Shaping a nanobody against an SRPBCC family protein

A phenylalanine on one of the target's helices is the landmark of this site, with a largely hydrophobic stretch of helix and loop beside it. The target is an SRPBCC family protein from Bacteroidota, possibly a single domain of it, and the binder is a nanobody. Structures and outcomes here are all predictions, with no affinity measurements behind them.

Target: MTEFISERVEVTAPRSDVYNFLSDFTNFEHLMPEQIKNWKADEESCSFRIEGMADLSMRIASKSQDKNIHIVADGKNPIDYTLDCYLFEKSEDSCKVEIAFQADLNPFIKAMAARPLQNFVDMLAERLQKHFA

Starting nanobody: EVQLQASGGGFVQPGGSLRLSCAASGSLSSINGVGWFRQAPGKEREFVSAISTDSSSLSYYADSVKGRFTISRDNSKNTVYLQMNSLRAEDTATYYCAPYYLTKYFLGYGYWGQGTQVTVSS

Folding the sequences together gives this model.
Amino acid sequence: MTEFISERVEVTAPRSDVYNFLSDFTNFEHLMPEQIKNWKADEESCSFRIEGMADLSMRIASKSQDKNIHIVADGKNPIDYTLDCYLFEKSEDSCKVEIAFQADLNPFIKAMAARPLQNFVDMLAERLQKHFA
Amino acid sequence: EVQLQASGGGFVQPGGSLRLSCAASGSLSSINGVGWFRQAPGKEREFVSAISTDSSSLSYYADSVKGRFTISRDNSKNTVYLQMNSLRAEDTATYYCAPYYLTKYFLGYGYWGQGTQVTVSS
């Protein structure tokens, strides 16, 4: 099992506001890079295309109020992965957030995709921070 | 945009050998790797082997072919080879090669060209 964890970023918003934002995939589109096309979402699931790749889907599998949103690959994906958003208390008006990606990657994918995947989780955390700044 | 063309398939007896070629329309340096995949009728396409096109020439094999297949490249010909030894009936499939692309956030495959048929039968 391979894991990529973002920097723990400070978000200038109450933890509950950040939790509510991340709990709705229609909001999640704002965090996605330009290569993501054809975003379609409801509150708990989404589908999209990575430019130059196949269509992908994911869904919220479980949530812990104000602490964690657990997202899983949904339907026909080339790998079985998870994406977790972790929220940590800082103050009444701020929190810290980590984004973690986990998958069971073969050695070639691990070697080739490590940097892109690390960049992806870091980008998500950074964009979340900027969204509330 | 590099196009890849697979060739070199054919009929071979069990235990025989074949070498497949994946020829690029341009420089291999414009892509990040080449992957070989295969698909038998009624089955899903499966990974066979891949090689990076940087100076490391990092290569990988599916467990089912490890020790029997060798991937290599020849930059002067912009070609990747798959040497297949000790072939078995279960290796019968259409073999495809596809370019790998690394972007800032993603690893993806390019479009698959036409494949080359490998048939292992007595």
């Amino acid at each position: 099992m391979t894991e990529f964890i973002s920097e723990r970023v400070e978000v200038t918003a109450p933890r509950s506001d950040v939790y509510n934002f991340l709990s709705d995939f229609t909001n999640f589109e704002h965090l996605m890079p330009e290569q993501i096309k054809n975003w379609k979402a409801d509150e708990e699931s989404c589908s999209f295309r990575i430019e130059g790749m196949a269509d992908l889907s994911m869904r919220i599998a479980s949530k812990s109020q104000d602490k964690n949103i657990h997202i899983v690959a949904d339907g026909k994906n080339p790998i079985d992965y998870t994406l977790d958003c972790y929220l940590f208390e800082k103050s009444e008006d701020s929190c810290k957030v980590e984004i973690a990606f986990q998958a069971d990657l073969n050695p070639f994918i691990k070697a080739m995709a490590a940097r892109p995947l690390q960049n992806f989780v870091d980008m998500l955390a950074e964009r979340l921070q900027k969204h509330f700044a | 945009e590099v196009q890849l063309q697979a060739s070199g398939g054919g009929f071979v007896q069990p235990g025989g050998s074949l070498r497949l070629s994946c020829a690029a329309s341009g420089s291999l340096s414009s892509i990040n790797g080449v992957g070989w995949f295969r698909q038998a009728p009624g089955k899903e396409r499966e990974f066979v082997s891949a090689i990076s096109t940087d100076s490391s020439s990092l290569s990988y094999y599916a467990d089912s072919v490890k020790g029997r297949f060798t991937i290599s490249r020849d930059n002067s010909k912009n070609t990747v080879y798959l040497q297949m030894n000790s072939l078995r009936a279960e290796d019968t499939a259409t073999y495809y090669c596809a370019p790998y692309y690394l972007t800032k956030y993603f690893l993806g495959y390019g479009y698959w060209g036409q494949g080359t048929q490998v048939t292992v039968s007595s």

Numbering is sequential along each chain, not an antibody scheme. Initially, binder A50 and Y100 meet that phenylalanine, target F108, and framework Y60 rests on target P107. CDR3 residues 102 to 107 cover the neighbouring surface. Every mutation is in the binder, and each round is compared with the reference, the best design so far.

Round 1 pairs L102V with F106W and is superior by the score. The shorter V102 only grazes target M112 and P116. W106 keeps target I50 and F120 but trades P33, Q35 and I36 for M53, L56, Y81, F101 and L117, while binder Y101, Y109 and Y111 find contacts around target G52 and A54. The loop appears to reseat, though neither mutation can take sole credit. Both enter the reference.

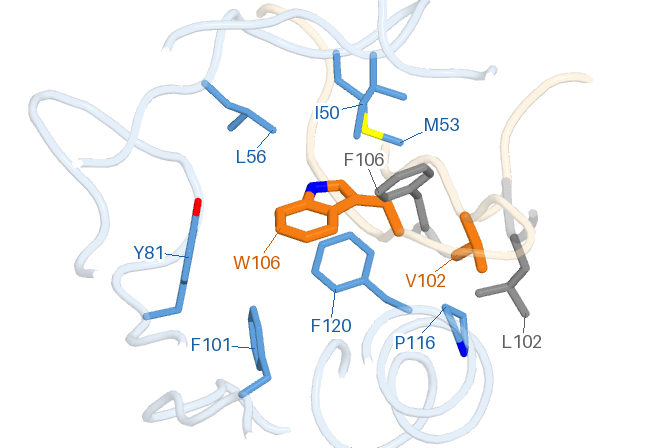
F106W and L102V near target I50, M53, P116 and F120, with old side chains gray, new ones orange and target residues blue. In every panel, a dashed line is a polar contact in that particular model; the text follows the consensus of the predictions, so the two can differ.

Round 2, L58Y in CDR2, leaves the score about level. The tyrosine reaches target F108, where leucine had no steady contact, but that alone brings no clear benefit and the mutation is not kept.

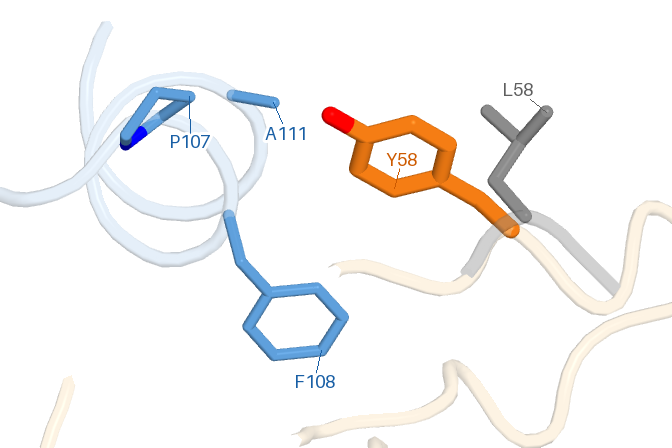
L58Y beside target P107, F108 and A111.

Round 3 combines S57G, L58Y and G108R, and the score rates it superior. Position 57 still has no steady contact, Y58 lies against target F108 and A111, and R108 leans on target M53, which glycine hardly reached. V102 settles onto target P116, W106 swaps M53 for P33 and Q35, and binder Y101 lets go of G52 and M53. Since L58Y alone was neutral, the gain probably needs at least one of its companions. All three are carried forward.

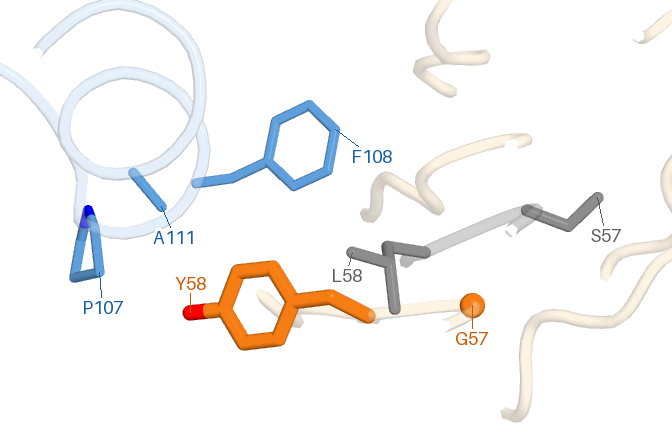
L58Y and S57G with target P107, F108 and A111.

In round 4, W106N, L107D and Y109M give a far inferior score. No reliable pose emerges. In the reference, W106 sits among target P33, Q35, I36, I50 and F120, L107 meets I109 and M112, and Y109 skims G52. Putting an amide and a charge against such greasy surfaces is a plausible cause.

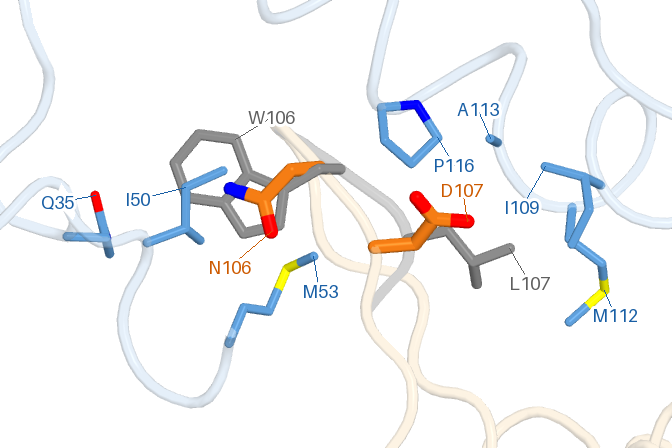
L107D and W106N laid onto the earlier pose, near target Q35, I50, I109 and M112.

Round 5 brings Y105S, L107F and Y109K, and is far inferior by the score. Again the binder cannot be placed with confidence. Serine is too small to replace the ring of Y105 against target P33, N119, F120 and M123, although the bulkier F107 or charged K109 may also contribute.

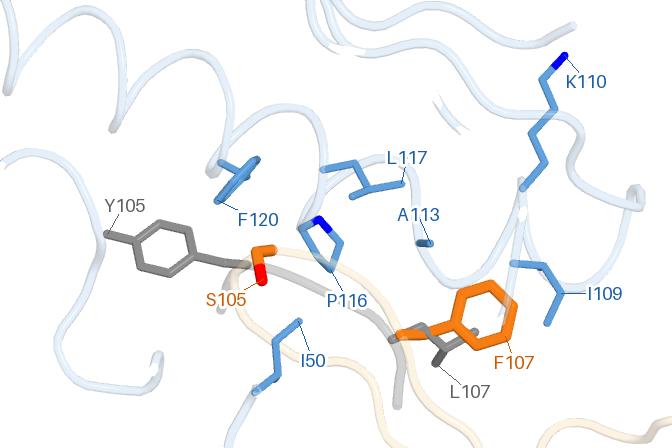
L107F and Y105S laid onto the earlier pose, near target I109, A113, P116 and F120.

Y105L, alone in round 6, scores as far inferior. This one mutation is enough to leave the pose uncertain. Leucine is still hydrophobic, so the surface between target P33 and M123 seems to need the reach and flat face of tyrosine, or perhaps its hydroxyl.

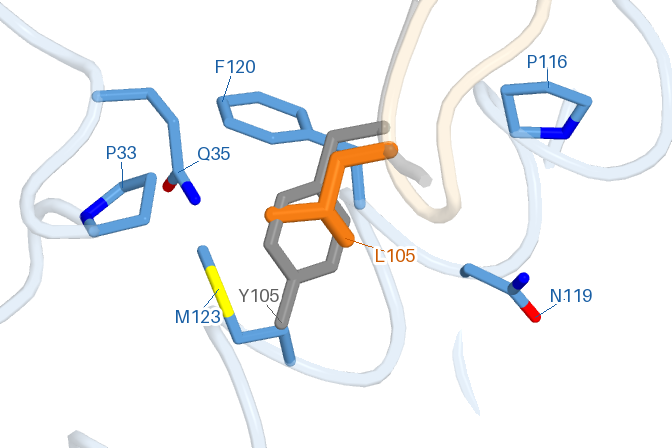
Y105L among target P33, N119, F120 and M123.

With Y105M, L107I and Y109G, round 7 is far inferior by the score. There is no dependable pose to inspect. Flexible methionine also lacks the ring, which fits the previous result, but the effects of branching at 107 and glycine at 109 cannot be separated from it.

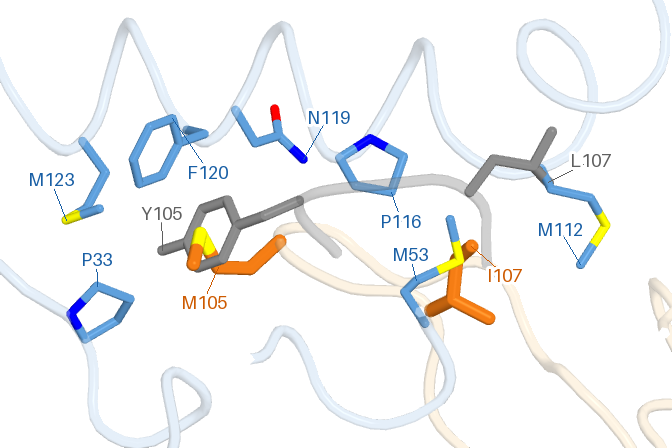
Y105M and L107I with target P33, M112, N119, F120 and M123.

Round 8 makes S52A, K104M and Y109F, and the score is far inferior. M104 retains the hydrogen bond to target N119, as a backbone interaction can, while A52 loses serine's faint contact with F108 and M112. Binder F109 and F47 now touch target F108, and Y100 gains M112, but Y58 comes off F108 and A111 and Y60 leaves N106. The grip on the helix seems to shift unfavorably, with no single mutation clearly responsible.

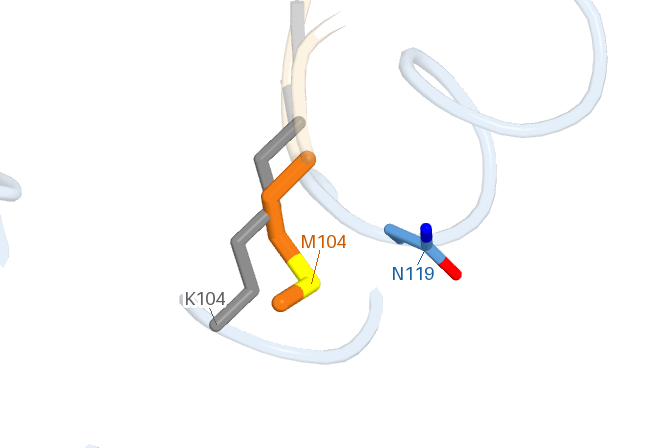
K104M next to target N119.

For Y100F with T103S in round 9, the result is inferior by the score. F100 holds target F108 but loses I109, and position 103 stays at the fringe of P116. Binder W106 also loses target F120, and L107 loses I109. Removing a hydroxyl and a methyl group may loosen the loop as a whole.

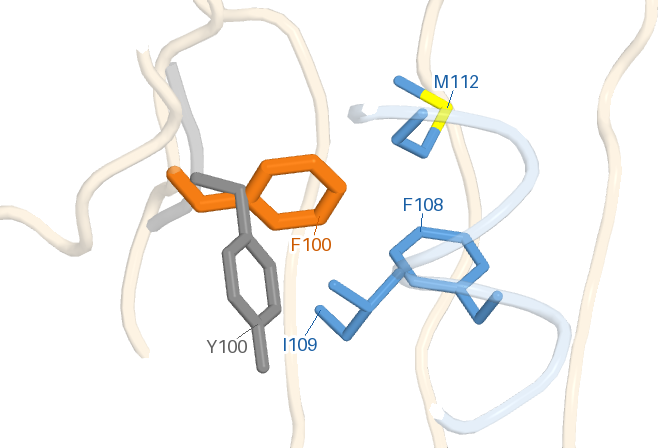
Y100F with target F108, I109 and M112.

Round 10 is the reversion W106F, which roughly ties the reference. Phenylalanine meets the same target residues, P33, Q35, I36, I50 and F120, so either aromatic seems adequate in this background. Tryptophan stays.

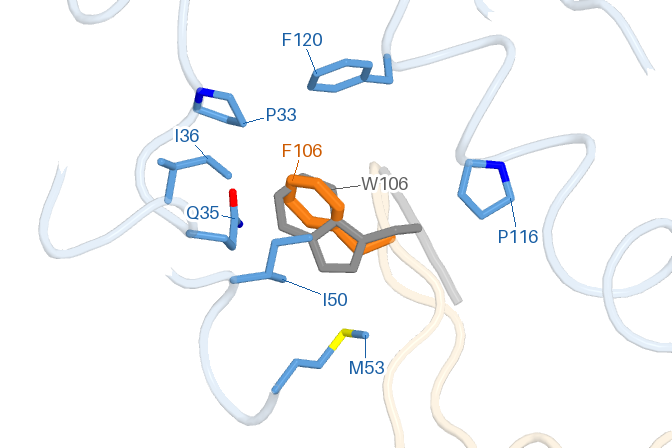
W106F among target P33, Q35, I36, I50 and F120.

R108K, in round 11, makes little difference to the score. Both long, basic side chains lie on target M53, suggesting that their aliphatic stems supply the contact. The reference keeps arginine.

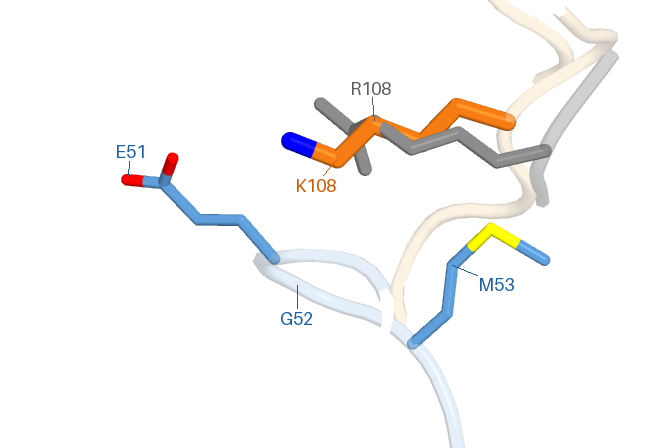
R108K beside target E51, G52 and M53.

Round 12 introduces L107Q and R108V and comes out far inferior by the score. The pose is unresolved. Glutamine brings a polar group to leucine's place against target I109 and M112, and valine offers less reach toward M53; either could be costly.

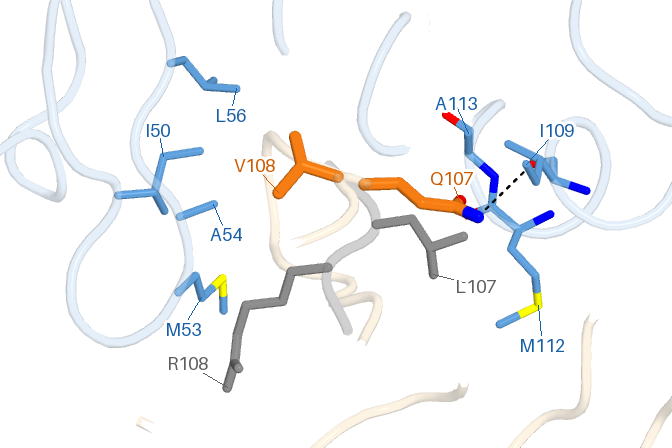
L107Q and R108V near target I50, M53, I109 and M112.

Y109L in round 13 is superior by the score. Leucine, like tyrosine, only brushes target G52, so the contacts do not explain the gain. It joins the reference.

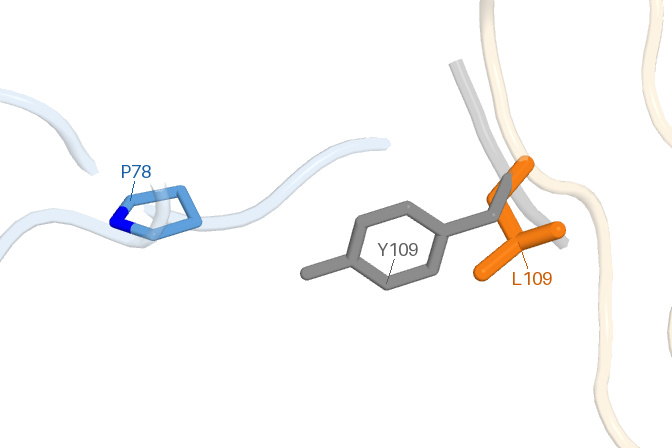
Y109L with target P78.

Round 14 takes N32D, in CDR1, and the score is essentially unchanged. Either side chain is only at the edge of target M112, apparently peripheral enough to tolerate a negative charge. It is not adopted.

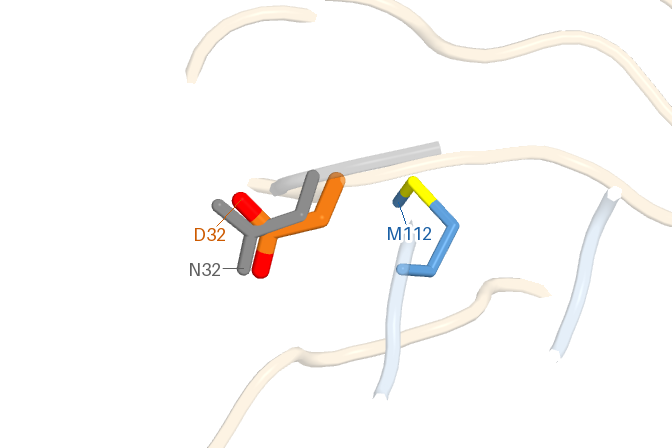
N32D near target M112.

In round 15, N32D together with I51M scores on a par with the reference. D32 and M51 remain marginal to target M112 and F108, respectively. Binder S52 closes onto M112 without evident benefit, and the reference stands.

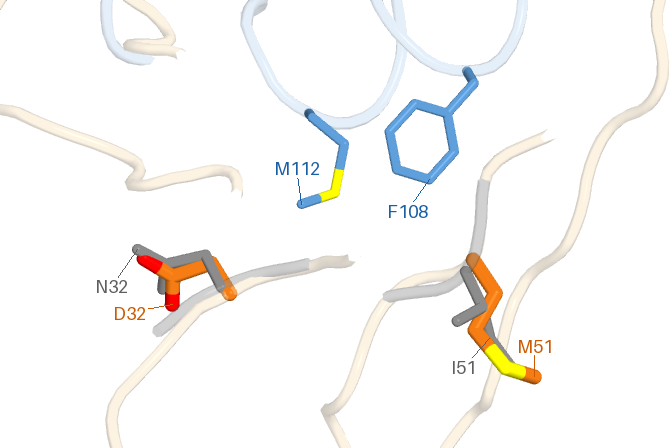
N32D and I51M with target F108 and M112.

Round 16, with N32R, S52Y and Y100H, is far inferior by the score. No convincing pose remains. Two much larger side chains may crowd target F108 and M112, while histidine offers F108 and I109 a smaller, more polar ring than tyrosine.

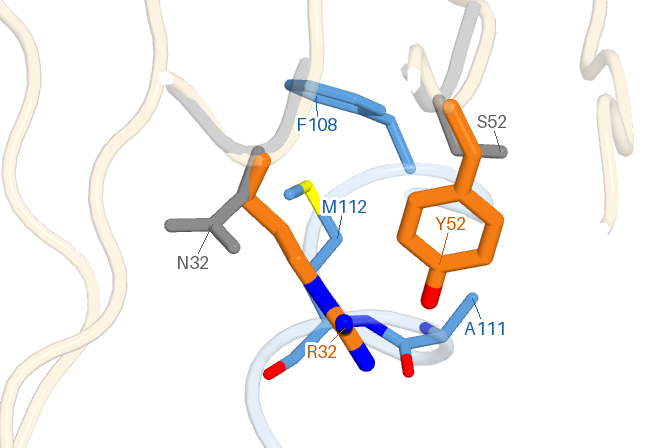
S52Y and N32R near target F108, A111 and M112.

The best design overall comes from round 13 and carries S57G, L58Y, L102V, F106W, G108R and Y109L. It is far superior to the start by the score, with a confidently predicted interface.

Final nanobody: EVQLQASGGGFVQPGGSLRLSCAASGSLSSINGVGWFRQAPGKEREFVSAISTDSSGYSYYADSVKGRFTISRDNSKNTVYLQMNSLRAEDTATYYCAPYYVTKYWLRLGYWGQGTQVTVSS

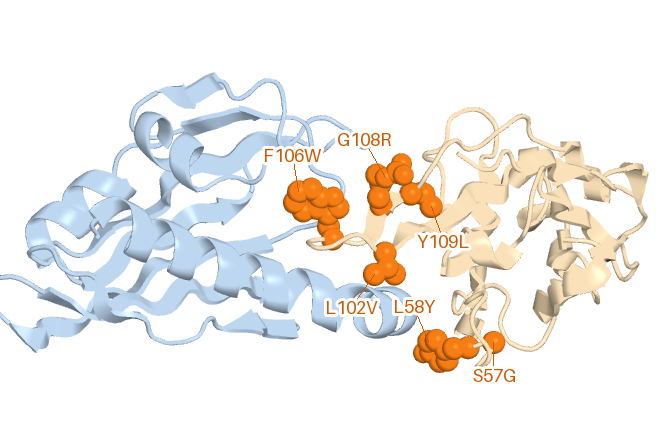
The final complex, target pale blue and binder pale orange, with side chains that differ from the start as orange spheres.

The predictions favor a binder that surrounds target F108 with A50 and tyrosines at 58, 60 and 100, and spreads CDR3 over the adjoining hydrophobic surface. The clearest preference is for binder Y105 against target P33, N119, F120 and M123. Beside it, they favor tryptophan or phenylalanine at 106, leucine at 107 against target I109 and M112, and arginine or lysine at 108 over target M53. Binder V102 covers target P116, the backbone of K104 bonds to N119, and leucine is preferred to tyrosine at 109. Above all, avoid replacing Y105 with a non-aromatic residue. Polar residues at 106 or 107, replacements for Y100 and added bulk at 32 and 52 also look risky, though that evidence comes only from combined mutations.